# Design review: a nanobody against an OmpR/PhoB-type domain

The target is an OmpR/PhoB-type domain-containing protein from Bacillales, and the sequence used here may be one domain of it.

Target sequence: MRRHHSSQSLENKIHIGEITILPESREVIVNNDHSVLLTPKEYDVFFLLAKHPQKAFERSDLLDKVWGYDFEGDARTVDQHIKNIREKLKKSGCTFNPIKTVWGLGYQIQRNSYER

Starting nanobody: EVQLVESGGGLVQPGGSLRLSCAASGFTFRSYSMAWFRQAPGKEREFVAESERGRSPNYGASVVGRFTMSRDDSKNTVYLQMNSLRAEDTAVYYCAARLSFGWDDEIDYWGQGTLVTVSS

Both chains are numbered sequentially, without an antibody numbering scheme. The site on the target runs from a helix bearing R86, L89 and K90, through the C94 to P98 loop, into a strand carrying K100, T101 and V102. It continues around W103 and L105 to the stretch from Q108 to S113.

At the start, the binder's CDR3 covers the helix and loop, CDR2 sits near target K100 and V102, and framework residues F37 and F47 lie against target W103. The binder has a W103 of its own, in CDR3. All structures and effects on binding described here are computed rather than measured, and they may be mistaken.

## Around the target's central strand and tail

Round 1 tries E50M in CDR2, and the design ranks about level with the start, which remains the baseline (the best design so far). The glutamate only grazes target K100 through W103, whereas methionine rests against V102 and W103. Binder A35 also meets that tryptophan, but the added nonpolar contact brings no clear benefit.

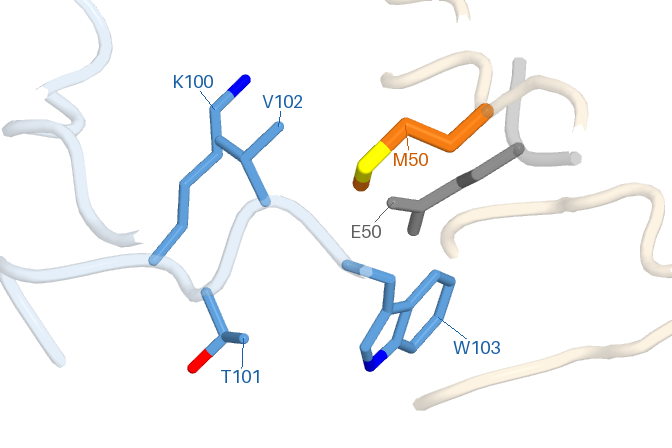
Binder mutation E50M, with the old side chain in gray, the new one in orange, and target K100, T101, V102 and W103 in blue. Only one of the repeated predictions is pictured each time, with dashes for its possible hydrogen bonds; some don't hold up in repeat predictions, and the text doesn't count them.

In round 2, R98Q in CDR3 is expected to enhance affinity, and it enters the baseline. The arginine hydrogen-bonds to the backbone of target T101 and leans on target W103, but it also holds a positive charge near K100. Glutamine makes only light contact with the tryptophan, while binder F101 gains contact with target F96. Relief of charge repulsion may outweigh the lost contacts.

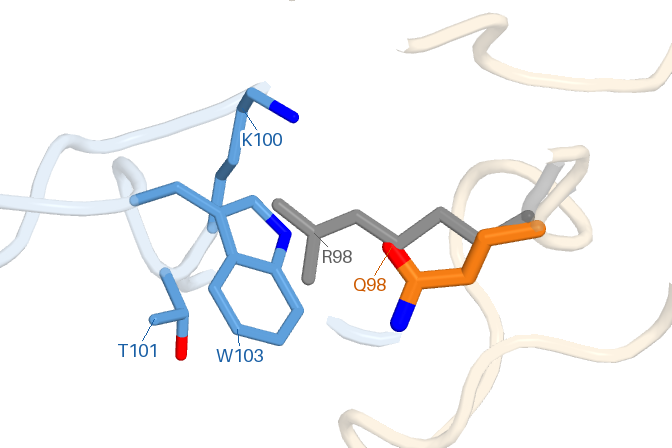
Binder mutation R98Q beside target K100, T101 and W103.

R30N, in CDR1, leaves the ranking essentially unchanged in round 3 and is not kept. Asparagine gives up the arginine's salt bridge to E115 in the target's tail and finds no lasting partner, while binder Q98 gains a hydrogen bond to target W103. The peripheral salt bridge seems to be worth little, as is common for exposed charge pairs.

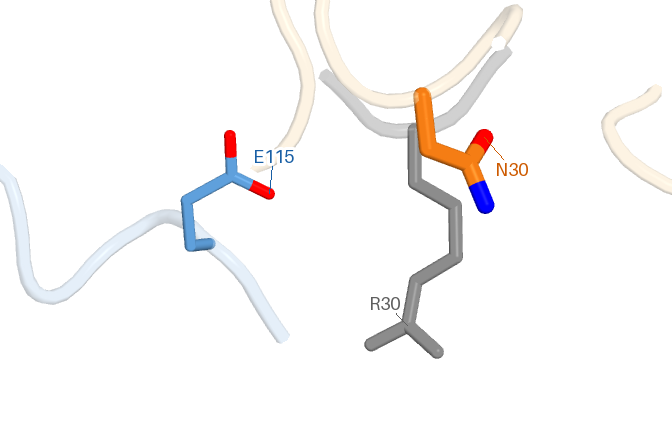
Binder mutation R30N with target E115.

Round 4 tests E50Y, which ranks lower than the baseline. In the design carrying Q98, binder E50 forms a salt bridge with target K100. Tyrosine trades this for contact with target W103. Binder R55 also ends up near the like charge of K100, and binder F101 loses its backbone hydrogen bond to target N97. The aromatic contact apparently cannot cover these costs.

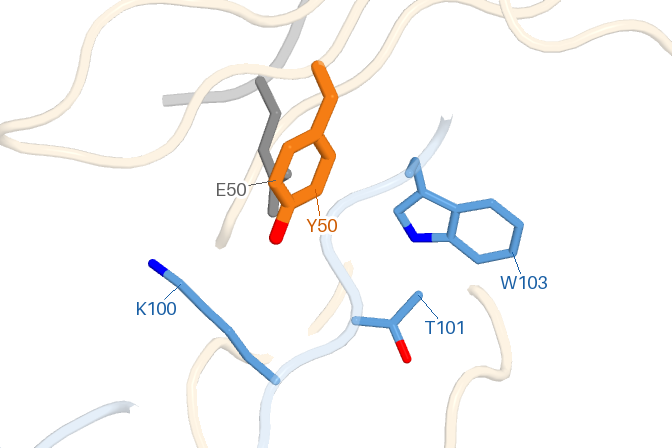
Binder mutation E50Y near target K100, T101 and W103.

## CDR3 at the target's N97 loop

With G102V in round 5, the design ranks higher, so the baseline now carries R98Q and G102V. Glycine and valine make the same backbone hydrogen bond to target N97, and the local contacts do not explain the gain. Valine restricts the backbone far more than glycine and may help hold CDR3 in its bound shape. Elsewhere, binder S33 gains a hydrogen bond to target K100, and binder F47 settles against target V102 and G104.

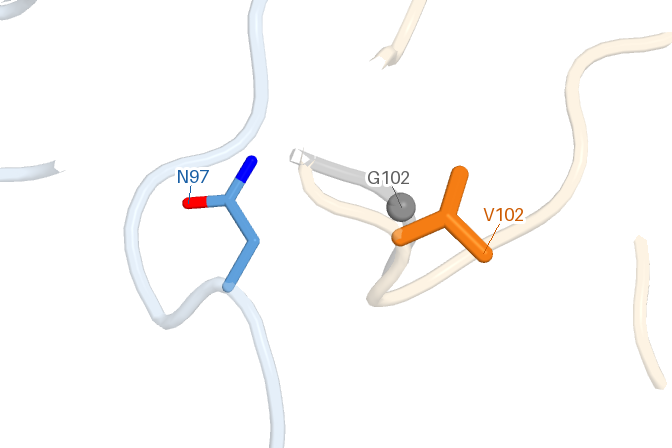
Binder mutation G102V next to target N97.

## CDR2 against the target's strands

E50L, in round 6, is expected to reduce affinity sharply. The baseline glutamate lies against target K100 and V102 and pairs with the lysine's charge. With leucine, the complex cannot be modelled reliably, so there are no new contacts to read. Loss of the salt bridge is a plausible cause, as with tyrosine. Methionine's tolerance in round 1 fits this reading, because the starting design has no such bridge at E50 to lose.

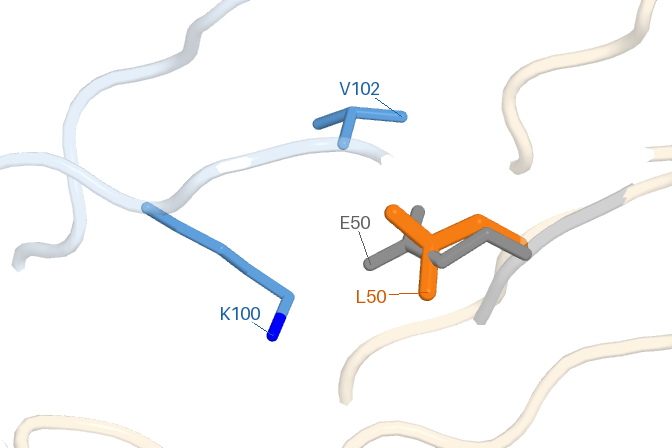
Binder mutation E50L with target K100 and V102.

Round 7 brings R55I, and the design ranks far lower. The arginine reaches across to hydrogen-bond with the backbone of target I109 and lies along Q110. Isoleucine, short and nonpolar, only brushes Q108 and R111. Binder Q98 also loses a hydrogen bond to the backbone of target T101, and binder N58 shifts from target L105 to V102. This edge of the site appears to need reach and a polar tip.

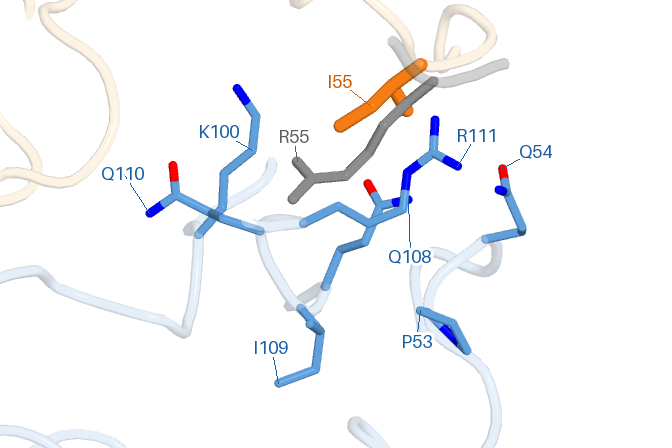
Binder mutation R55I among target residues including Q108, I109, Q110 and R111.

## CDR3 across the helix and loops

In round 8, D105G ranks far below the baseline. The aspartate ties two parts of the target together, forming a salt bridge to R86 in the helix and hydrogen bonds to both the side chain and backbone of T101 in the strand. Glycine has no side chain to do this, and the variant yields no trustworthy binding pose. Extra loop flexibility may add to the cost.

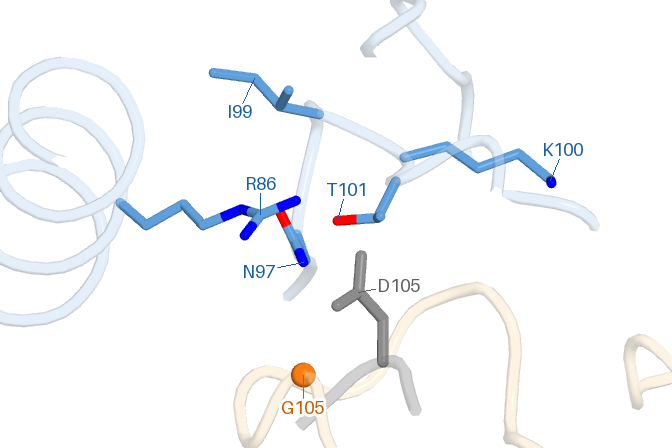
Binder mutation D105G with target R86, N97, I99, K100 and T101.

F101T is expected to reduce affinity greatly in round 9. The phenylalanine ring sits among target F96, Q110, R111 and N112, while its backbone pairs with that of N97. Threonine keeps none of this and touches Y114 instead. Binder L99 and S100 pick up contacts with target Y114 and S113, suggesting that this part of CDR3 meets the target differently without the ring to seat it.

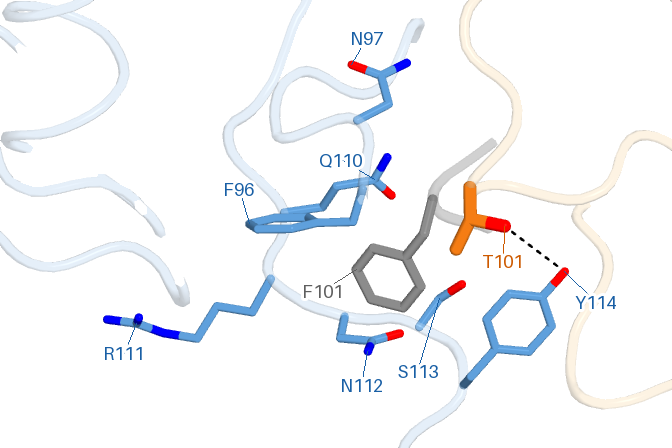
Binder mutation F101T beside target F96, N97 and Q110 through Y114.

Round 10 changes the binder's tryptophan with W103F, and the result ranks much lower. The indole spans target R86, L89 and K90 in the helix and C94, F96, N97 and P98 in the loop. Phenylalanine occupies the same place but no longer reaches L89 or P98, and binder F47 loses its contacts with target V102, G104 and L105. The pocket probably needs the full size of the indole.

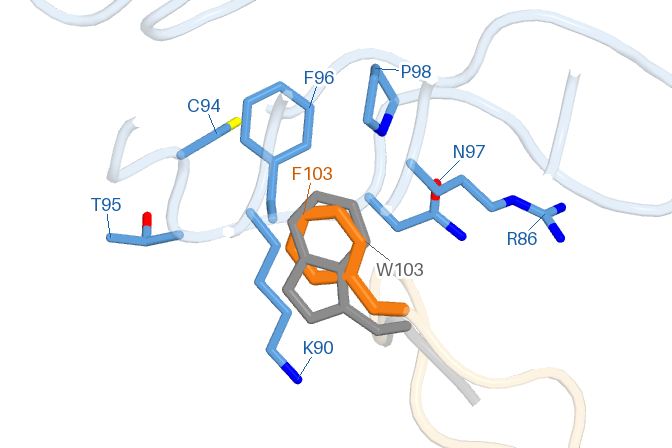
Binder mutation W103F against target R86, K90 and C94 through P98.

## The CDRs around the central strand

Round 11 combines R55K in CDR2 with I107G in CDR3, and the pair ranks far lower. In the baseline, binder R55 engages target I109 and Q110, and binder I107 rests on target W103. Lysine keeps the charge but has fewer hydrogen-bond donors, while glycine removes a hydrophobic side chain. No dependable pose emerges, and the loss cannot be assigned to either mutation alone.

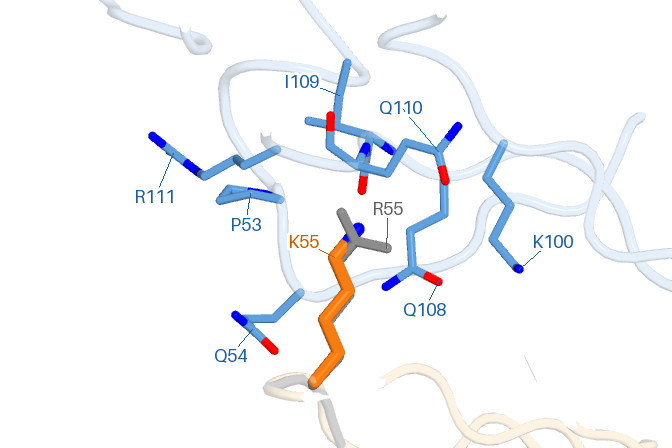
Binder mutation R55K, with the variant laid onto the earlier design's pose, near target P53, Q54, K100 and Q108 through R111.

S33R in CDR1 makes no appreciable difference to the ranking in round 12, so serine stays. Its hydrogen bond to target K100 gives way to an arginine that lies against target K100 and W103 and bonds to the T101 backbone. However, the arginine puts a positive charge beside the lysine, and binder F47 and E50 lose some packing. Gains and costs plausibly cancel.

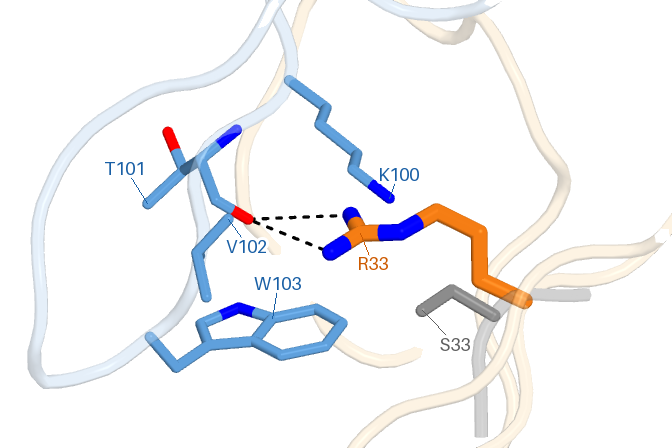
Binder mutation S33R alongside target K100, T101, V102 and W103.

In round 13, D105T is expected to reduce affinity by a wide margin. Threonine only skims target R86, N97, T101 and W103, reproducing neither the aspartate's salt bridge nor its hydrogen bonds. Binder Q98 loses its bond to the T101 backbone as well. Together with the glycine result, this points to a need for the carboxylate itself.

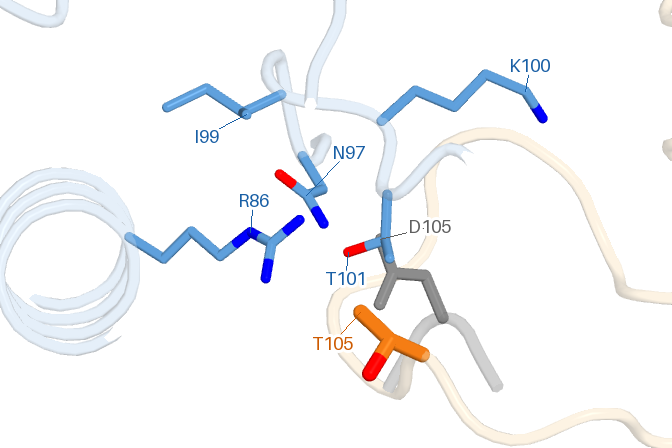
Binder mutation D105T near target R86, N97, I99, K100 and T101.

## Around target Q110

Round 14 tries F101Y, which ranks lower. Tyrosine preserves the backbone pairing with target N97 and the contacts with F96, Q110 and N112, and it adds a backbone hydrogen bond to Q110. It loses contact with R111, however, and binder R55 comes away from Q110. Keeping the ring may explain why the drop is smaller than with threonine, although the contacts do not clearly show why the hydroxyl is a disadvantage.

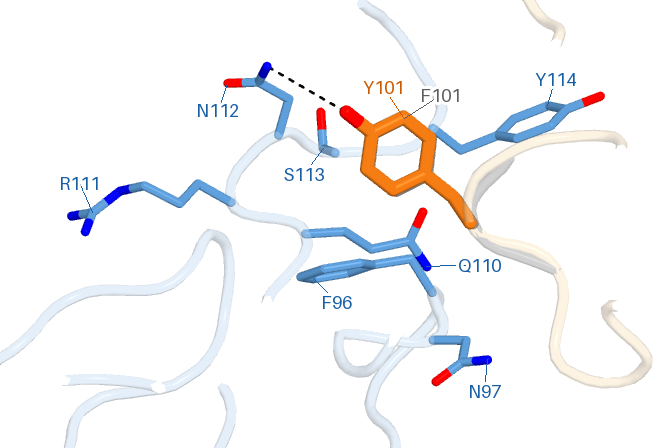
Binder mutation F101Y with target F96, N97 and Q110 through Y114.

R55S, in round 15, is expected to reduce affinity. Serine makes no persistent contact with the target, so the arginine's hold on I109 and Q110 disappears. Target K100 also loses its hydrogen bond from binder S33 and its packing with binder E50. Polarity alone seems insufficient when the side chain is this short.

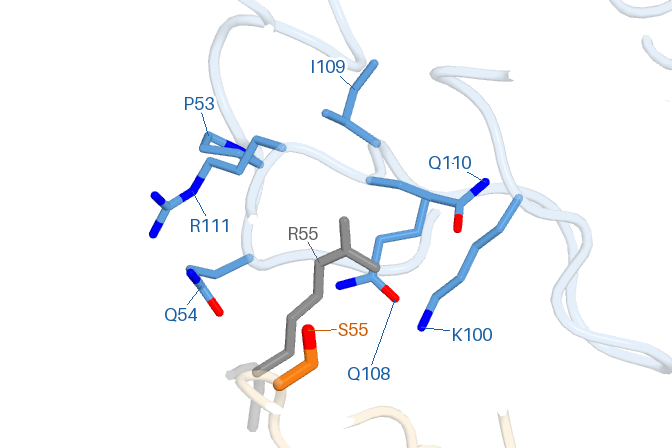
Binder mutation R55S with target residues including Q108, I109, Q110 and R111.

Round 16 pairs S100L with E106K in CDR3; the design ranks higher, and both mutations join the baseline. Serine only grazes target Q110, and leucine lightly touches Q110 and K100. The glutamate rests on target W103, which the new lysine scarcely reaches. Binder R55 moves from target Q110 to Q108 and closer to K100, while K100 loses its bond to binder S33 and its packing with E50. These contacts do not account for the improvement, and neither mutation can be credited separately.

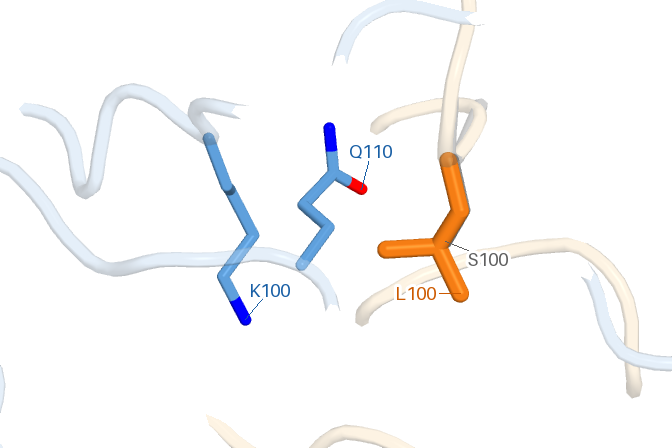
Binder mutation S100L near target K100 and Q110.

## CDR2 at the target's P53 to A56 loop

In round 17, N58Y ranks far lower than the new baseline. The asparagine lies against target L105 and hydrogen-bonds to Q108. Tyrosine keeps the L105 contact and reaches A56 but gives up that bond, although binder R55 forms one to Q108. The lost asparagine bond, the bulk of the ring, or both may be responsible.

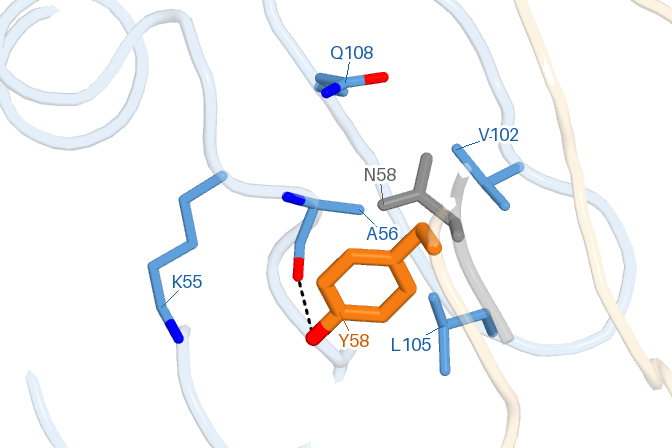
Binder mutation N58Y among target K55, A56, V102, L105 and Q108.

R55Q is expected to leave affinity about the same in round 18 and is not carried forward. In this baseline, arginine bonds to the backbones of target P53 and I109 and lies on Q108, but it sits near the positive charges of K100 and R111. Glutamine bonds to target Q54 instead, and binder N58 gains contact with target A56. A fairly long, neutral, polar side chain may break even by giving up some bonding while avoiding repulsion.

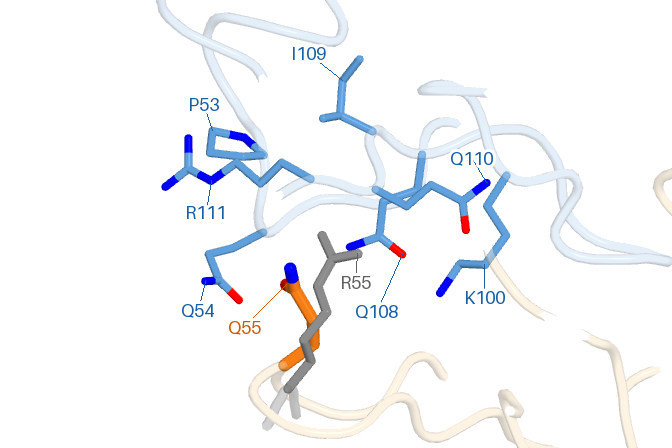
Binder mutation R55Q beside target P53, Q54, K100 and Q108 through R111.

## The interface as a whole

The best design is the one from round 16, carrying R98Q, S100L, G102V and E106K, all in CDR3. It ranks far higher than the start, and its interface is predicted with confidence.

Final nanobody: EVQLVESGGGLVQPGGSLRLSCAASGFTFRSYSMAWFRQAPGKEREFVAESERGRSPNYGASVVGRFTMSRDDSKNTVYLQMNSLRAEDTAVYYCAAQLLFVWDDKIDYWGQGTLVTVSS

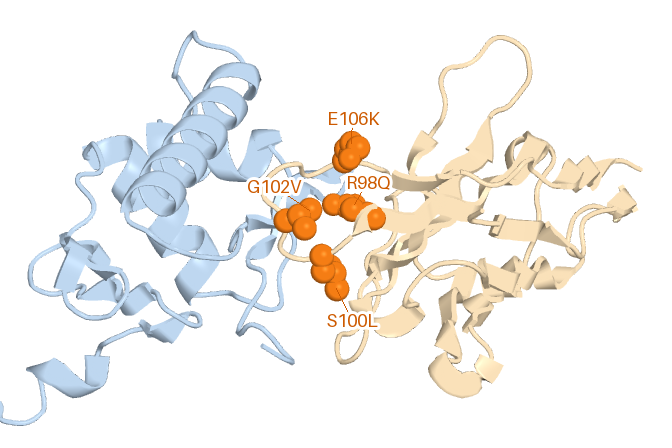
The whole final complex, with the target in pale blue, the binder in pale orange, and side chains that differ from the start as orange spheres.

The predictions favor three anchors in the binder's CDR3: tryptophan at 103 to fill the space between the target's helix and loop, aspartate at 105 to link target R86 and T101, and phenylalanine at 101 to sit among target F96, Q110 and N112. Around them, they favor neutral glutamine over arginine at 98, valine over glycine at 102, and L100 with K106 as a pair.

In CDR2, the models prefer glutamate at 50, which joins E52 in pairing with target K100, a long polar residue such as arginine or glutamine at 55, and the compact asparagine at 58. Binder F37, F47 and I107 provide hydrophobic cover for target V102 through L105, though none is tested alone. The changes predicted to be worth avoiding are shrinking either aromatic anchor, adding a hydroxyl to F101, removing the carboxylate at 105, placing leucine or tyrosine at 50, shortening 55 to isoleucine or serine, and putting tyrosine at 58.